# Nanobody substitutions against a SpoIIAA-like protein

The target was a SpoIIAA-like protein from Mariprofundus micogutta: MSSHYDDDLNIIFASSIGEVSLDDLMSYYSMISSYDLKEGYRVFVDYSDISLKLAERDIPKMAEARNELVLSPDRTKIAVYCNKDLVFGLARMYQMLLDQEHYDLRVFRDKDEARKWLGI

The starting nanobody, numbered sequentially along its chain: QVQLQESGGGVVGPGGSLRLACAFSGRGFRPLVMAWFRQTPGEERDFVAAINMATGATSYGDFVEGRFTITRDNAKNTVNLQMNFLKPEDTADYYCAAIVQNAAGEQYLYWGQGTQVTVSS

In silico complex, binder last:
């Protein structure tokens, strides 16, 4: 997982290529907690080129960790771009575990639709 | 200790209907999210539908196109997938998945063994 914060757009851009483990995702959560985020930040995650090497039990751990990582009083928009069917389905289940008061996560198969939803 | 048991698969003609069921069992666990995936040989599992067991909120894969409906029965810890207007391309093994929670609040993802749906032309 790699990420950067675009201060002008107030968006975290994250991506990964190849195999992604639970440790990689937890490191990503640690990385974003170190950013000097403005109120109302949004997230774009590019999972179009990943292969998940997660144990099936890891998806709930990701959701639990994200629910404890509230970095803004505003409801955070998270756009997940992916095109692989398994990743898409797991992201939909992950979405259902997220705290809906703090997160609005949506999964997209089209990168332009994801960017438009984020207002970029 | 946690088991997901699928049922209701079979052979049907194009345009036909099937109703799949998935029963959760596991003392000390409860399901939070239940879902259906499908898989054809040589392909990854494809998302069909999911339901939040507490709220009833649903999500569907793009290829469902209003033909399938996921419903829950919390008294029996089961979910059903009503499949209408079946097409040959719906032929697959259908797998139940569940995110469950134990008494300590820990959450886990489990998969069932699958049930075969065959839509023969």
């Amino acid at each position: 997982m790699s990420s950067h914060y675009d201060d002008d757009l107030n968006i975290i851009f994250a991506s990964s290529i190849g195999e992604v483990s639970l440790d990689d995702l937890m490191s990503y959560y640690s990385m974003i907690s170190s950013y000097d985020l403005k109120e109302g930040y949004r997230v774009f995650v590019d999972y179009s080129d990943i292969s998940l090497k997660l144990a099936e039990r890891d998806i709930p751990k990701m959701a639990e960790a994200r629910n404890e990582l509230v970095l803004s009083p505003d409801r955070t928009k998270i756009a997940v771009y992916c095109n692989k069917d398994l990743v898409f389905g797991l992201a939909r289940m992950y979405q259902m575990l997220l705290d809906q008061e703090h997160y609005d996560l949506r999964v997209f198969r089209d990168k332009d639709e994801a960017r438009k939803w984020l207002g970029i | 200790q946690v088991q997901l048991q699928e049922s209701g698969g079979g052979v049907v003609g194009p345009g036909g209907s099937l109703r799949l069921a998935c029963a959760f069992s596991g003392r000390g666990f409860r399901p939070l999210v239940m879902a259906w995936f499908r898989q054809t040989p040589g392909e990854e599992r494809d998302f069909v539908a999911a339901i939040n067991m507490a709220t009833g909120a649903t999500s569907y894969g793009d290829f469902v196109e209003g033909r399938f409906t996921i419903t829950r029965d919390n008294a029996k810890n089961t979910v059903n997938l009503q499949m209408n207007f079946l097409k040959p391309e719906d032929t697959a093994d259908y797998y139940c998945a569940a995110i469950v929670q134990n008494a300590a609040g820990e959450q886990y993802l489990y998969w069932g063994q699958g049930t075969q749906v065959t839509v023969s032309s």

All structures and binding outcomes here were predicted, and none was measured.

Candidate 1. N102→D/A104→D/Q107→K changed CDR3, where N102 and A104 had no stable target contact and Q107 rested on target P60. The resulting complex was likely tighter than the starting one. K107 still lay against P60, and neither aspartate engaged the target. In the framework, D46 gained a salt bridge to target R109 and W111 met target L86. The benefit may have been indirect, and could not be assigned to one substitution. This candidate became the current lead.

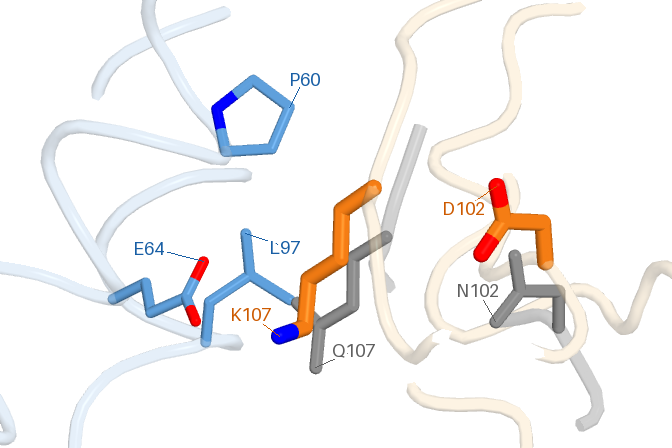
Q107→K and N102→D with target P60, E64 and L97, showing old side chains in gray, new ones in orange and target residues in blue. In every panel, a dashed line is a polar contact in that particular model; only those that persist from model to model count as bonds in the text.

Candidate 2. V33→A/S59→Y/K107→N replaced a CDR1 valine touching target M93, M96 and L97, a CDR2 serine hydrogen-bonded to target R92, and the lysine on target P60. The set was predicted to be highly detrimental to binding. A33 reached only M96, Y59 leaned on R92 and M96 without the hydrogen bond, and N107 stayed on P60. Thinner hydrophobic cover and the missing bond were both plausible costs.

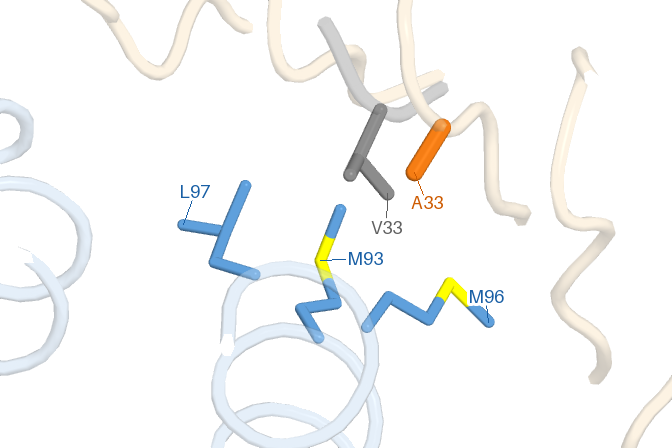
V33→A with target M93, M96 and L97.

Candidate 3. A35→P/S59→T altered the CDR1 alanine against target M93 and the serine bonded to target R92. Together they sharply lowered predicted affinity. P35 still touched M93, and T59 kept the bond while adding packing on R92 and target M96. However, the backbone of binder Y60 lost its own bond to R92. Proline may have distorted its strand, or the branched threonine may have displaced the arginine.

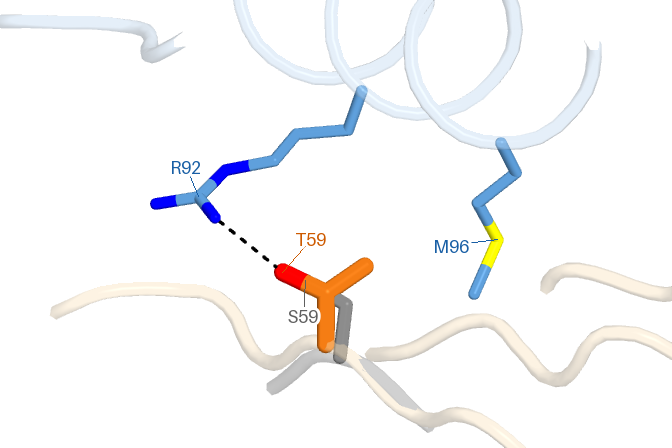
S59→T with target R92 and M96.

Candidate 4. A35→S/S59→D/A97→K changed the same two positions and a CDR3 alanine that grazed target M93. On this prediction, binding would be much weaker. No reliable bound arrangement emerged, so the new contacts were unknown. Although aspartate might suit target R92, placing a hydroxyl and a charge beside the nonpolar M93 could have been costly.

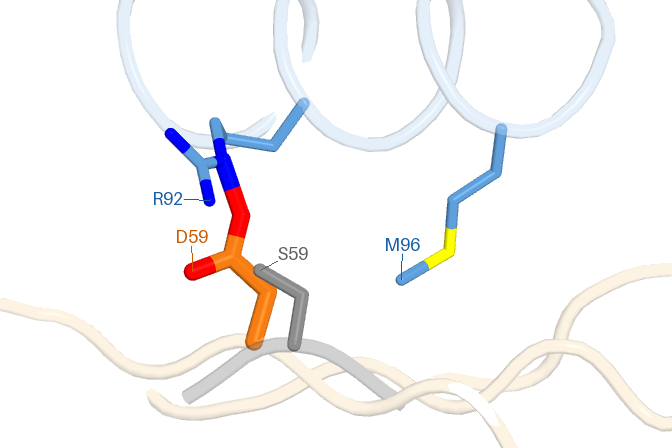
S59→D with target R92 and M96.

Candidate 5. S59→F/A97→L removed the hydroxyl bonded to target R92 and enlarged the alanine at the edge of target M93. This complex was likely far looser than the current lead's. F59 spread over target R92, Q95 and M96, and the new leucine packed against M93. Binder S59 and Y60 no longer supplied their bonds to R92, and the added nonpolar contact apparently did not compensate.

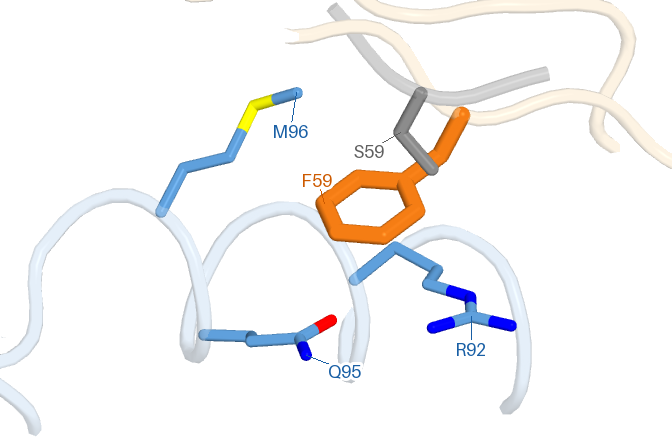
S59→F with target R92, Q95 and M96.

Candidate 6. A50→D/T58→L/E106→I replaced a CDR2 alanine lying on target M96, a threonine brushing that residue, and a CDR3 glutamate just reaching target K61. The combination was predicted to be detrimental to binding. D50 formed a salt bridge with target R92, L58 skimmed R92, and I106 had no lasting contact. Binder V33 lost target L97 and binder A35 lost target M93, suggesting that the charge pair came at the expense of hydrophobic fit.

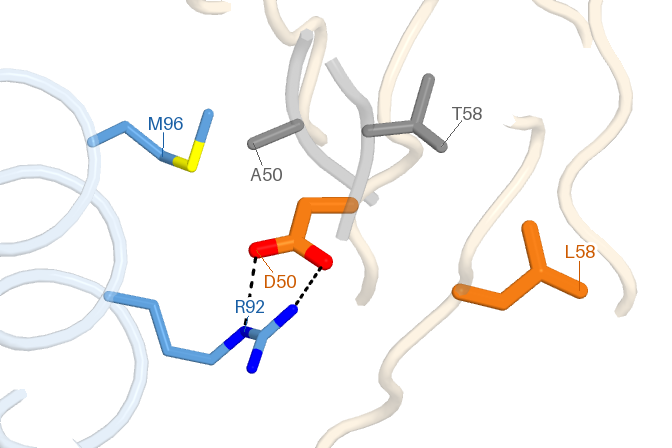
A50→D and T58→L with target R92 and M96.

Candidate 7. P31→A/M53→S changed residues in CDR1 and CDR2 that had no persistent target contact. The pair raised predicted affinity. Neither new residue engaged the target, although framework E44 now packed against target D85. The contacts did not explain the gain, which may have reflected a change in loop flexibility. This candidate became the current lead, retaining the three earlier CDR3 substitutions.

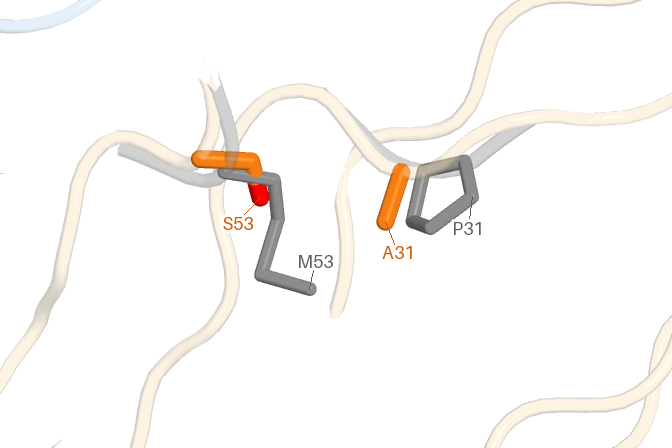
P31→A and M53→S, with no target residue near enough to draw.

Candidate 8. F29→S/T55→S altered another CDR1 and CDR2 pair lying clear of the target. On this prediction, binding would be about the same. Both serines stayed out of the interface, which probably accounted for the tolerance. Binder Y108 and L109 picked up target R57 and M93, respectively, while binder W111 lost a hydrogen bond to target E56. The substitutions were not carried forward.

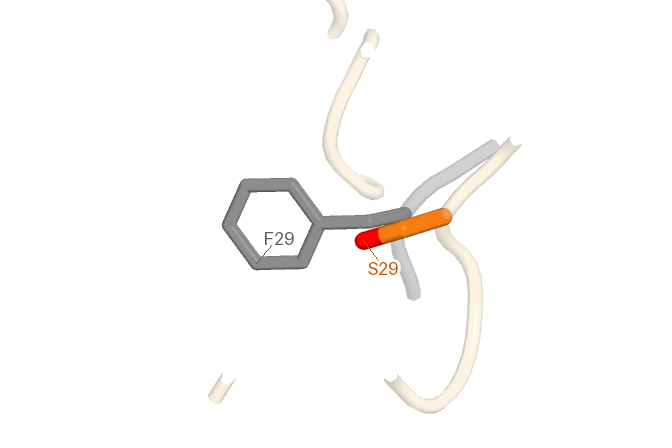
F29→S, with no target residue within drawing distance.

Candidate 9. A50→M/T58→W/L109→N enlarged two residues at target M96, the first packed and the second marginal, and replaced the CDR3 leucine on target E56. The complex was likely much looser than with the current lead. M50 contacted target R92, M93 and M96, W58 remained peripheral, and N109 hydrogen-bonded to the E56 backbone. Meanwhile, binder L32 lost target L97, and binder V33 and A35 lost M93. The longer residue at 50 may have held CDR1 off the target helix.

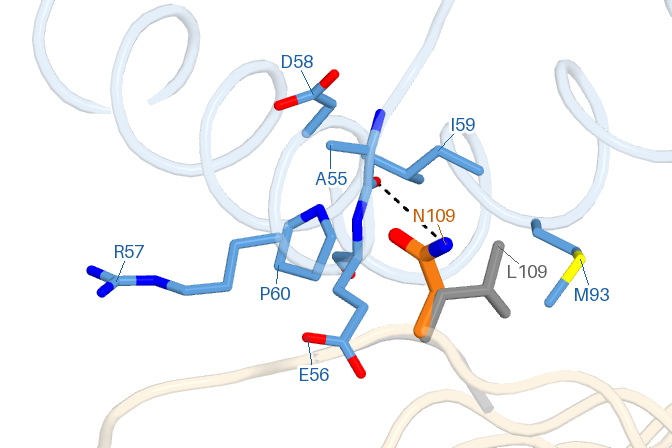
L109→N with target E56, I59, P60, M93 and neighboring residues.

Candidate 10. S59→Q/I99→L/Y108→R changed the serine bonded to target R92, the CDR3 isoleucine spanning target P60, M93 and L97, and a tyrosine grazing P60. These were predicted to be strongly detrimental to binding. Q59 bonded to target R92 and Q95, and L99 added target I59 to the isoleucine's contacts. R108, however, lay close to the positively charged target R57, and binder W111 came away from target E56. Repulsion and disturbed packing may have outweighed the additions.

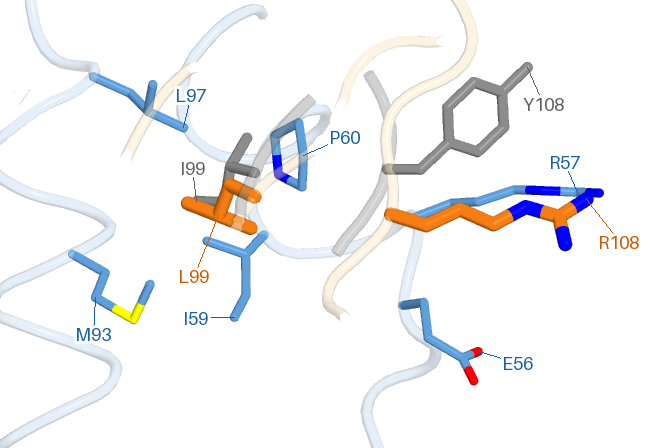
I99→L and Y108→R with target E56, R57, I59, P60, M93 and L97.

Candidate 11. A35→V/I99→F added bulk to two residues touching target M93, with I99 also covering target P60 and L97. The pair greatly lowered predicted affinity. Both kept those partners and F99 reached target I59, but framework E44 lost its hydrogen bonds to the backbone of target D85 and L86. Overfilling the space around M93 may have loosened that edge of the interface.

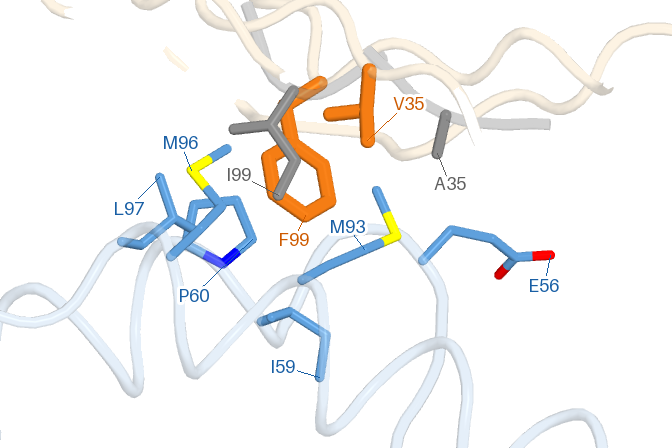
I99→F and A35→V with target I59, P60, M93, M96, L97 and E56.

Candidate 12. A35→F/N52→F/S59→W put aromatic rings in place of the alanine on target M93, a CDR2 asparagine bonded to the target M96 backbone, and the serine bonded to target R92. On this prediction, binding would be far weaker. The variant could not be placed on the target with confidence. Crowding along the helix and removal of two polar partners were likely explanations.

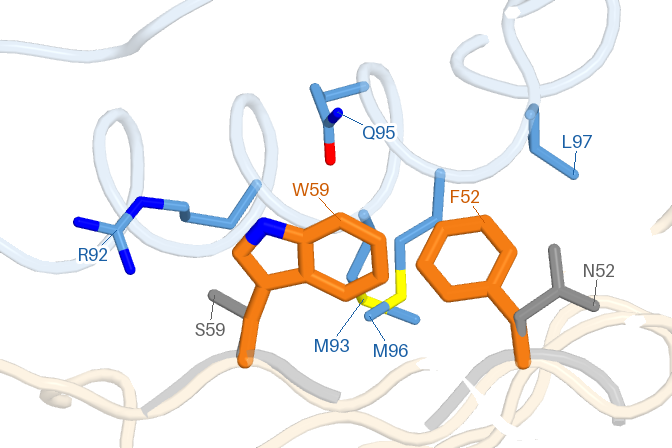
S59→W and N52→F laid onto the earlier design's pose, with target R92, M93, Q95, M96 and L97.

Candidate 13. R30→I/E106→N removed a charge from each of CDR1 and CDR3, at positions without regular target contact in the current lead. The complex was likely looser than before. Neither replacement engaged the target, and binder E44 gained a contact with target K84. The contacts offered no explanation for the decline.

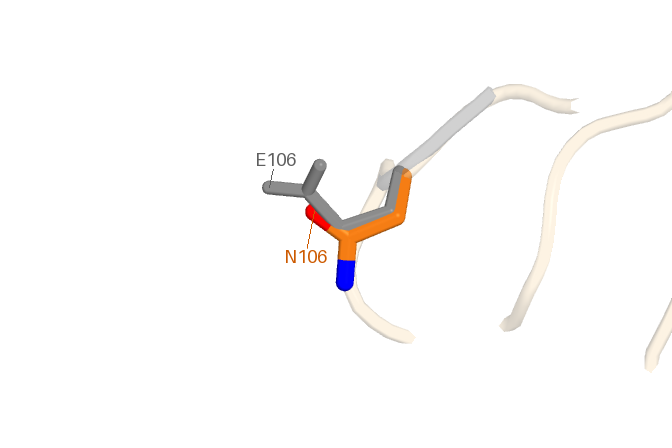
E106→N, with no target residue close enough to show.

Candidate 14. S59→R/Y108→W/L109→T replaced the serine bonded to target R92, the tyrosine skimming target P60 and the leucine against target E56. The set was predicted to be severely detrimental to binding. No dependable binding geometry was found. An arginine facing R92 could have been repelled, though the CDR3 substitutions may also have contributed.

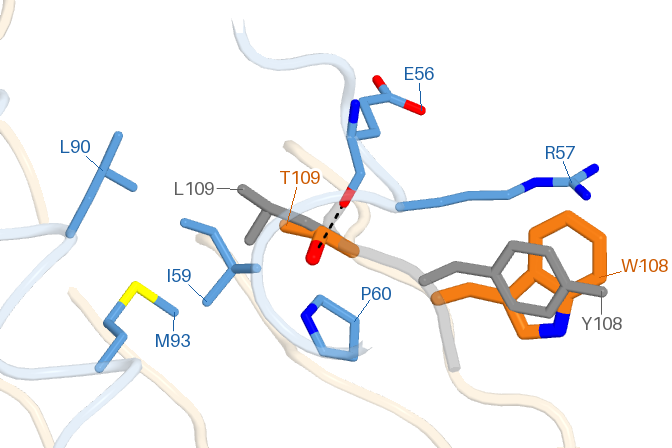
L109→T and Y108→W with target E56, R57, I59, P60, L90 and M93.

Candidate 15. A57→S/Y108→F/L109→W changed a CDR2 alanine just touching target M96, the tyrosine near target P60 and the leucine on target E56. These lowered predicted affinity. S57 remained marginal and F108 made no stable contact, while W109 extended across target E56, I59, L90 and M93. Binder W111 lost target L86 and binder E44 lost its packing on target D85, so the large ring may have displaced existing contacts as it made new ones.

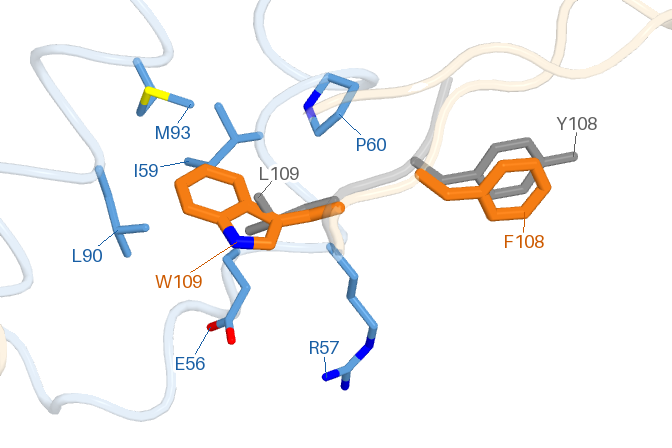
L109→W and Y108→F with target E56, R57, I59, P60, L90 and M93.

Candidate 16. A50→E/S59→P replaced the alanine on target M96 and the serine bonded to target R92. On this prediction, binding would be much weaker. E50 formed a salt bridge to R92, P59 met target F88 and R92, and the binder shifted on the target. Binder L32 and V33 both left target L97, and V33 also left target M93. As with aspartate at 50, the salt bridge apparently could not make up for lost hydrophobic packing.

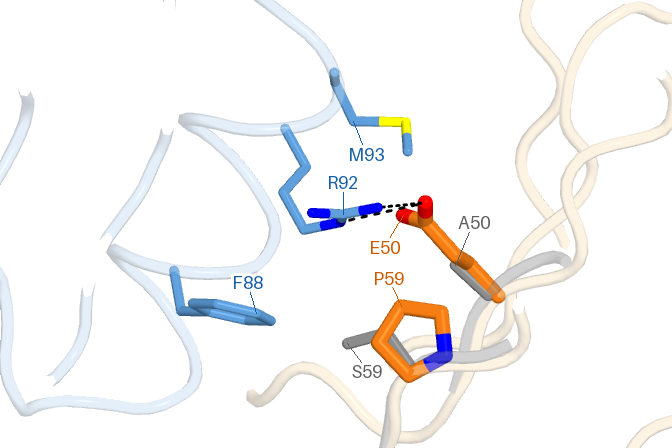
S59→P and A50→E with target F88, R92 and M93, the old binder laid onto the new pose.

Candidate 17. A50→Y/N52→F changed two residues at target M96, one packed against it and one bonded to its backbone. Any complex was likely far looser than with the current lead, and its geometry was too uncertain to assign contacts. The rings may have been too large for the space, and phenylalanine could not supply the asparagine's hydrogen bond.

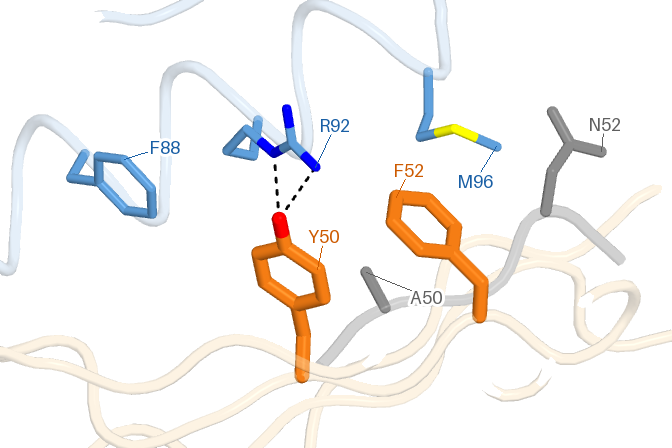
A50→Y and N52→F with target F88, R92 and M96.

The best design overall was candidate 7, carrying P31→A/M53→S/N102→D/A104→D/Q107→K. It had a confidently modelled interface and was predicted to bind better than the starting nanobody.

Its sequence was: QVQLQESGGGVVGPGGSLRLACAFSGRGFRALVMAWFRQTPGEERDFVAAINSATGATSYGDFVEGRFTITRDNAKNTVNLQMNFLKPEDTADYYCAAIVQDADGEKYLYWGQGTQVTVSS

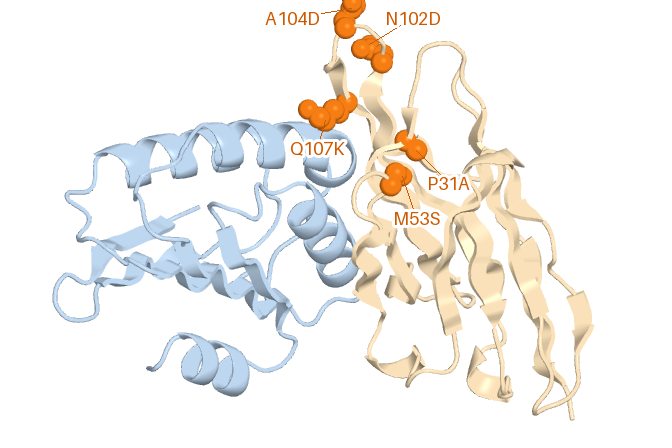
The whole final complex, with the target pale blue, the binder pale orange and side chains that differ from the start as orange spheres.

The predictions favored a close hydrophobic fit over target M93, M96 and L97, supplied by binder L32, V33 and I99 together with small alanines at 35 and 50. The aromatic framework residues F37 and F47 covered the same helix from target L86 to M93. Polar contacts surrounded this core: binder S59 and the Y60 backbone bonded to target R92, N52 to the target M96 backbone, and E44 and R45 to the target backbone at D85 and L86. Binder D46 paired with target R109, R45, L109 and W111 met target E56, and K107 lay on target P60.

The predictions favored keeping A35, A50, N52, S59 and I99, since every candidate that changed one fared worse, although none of these substitutions was tested alone. They argued against bulk or charge beside target M93 and M96, positive residues facing target R57 or R92, and new contacts that displaced the CDR1 packing. Both predicted gains came from sets of loop substitutions that left the core residues intact and mostly lay away from the target, though candidate 13 showed that such positions were not always free to change.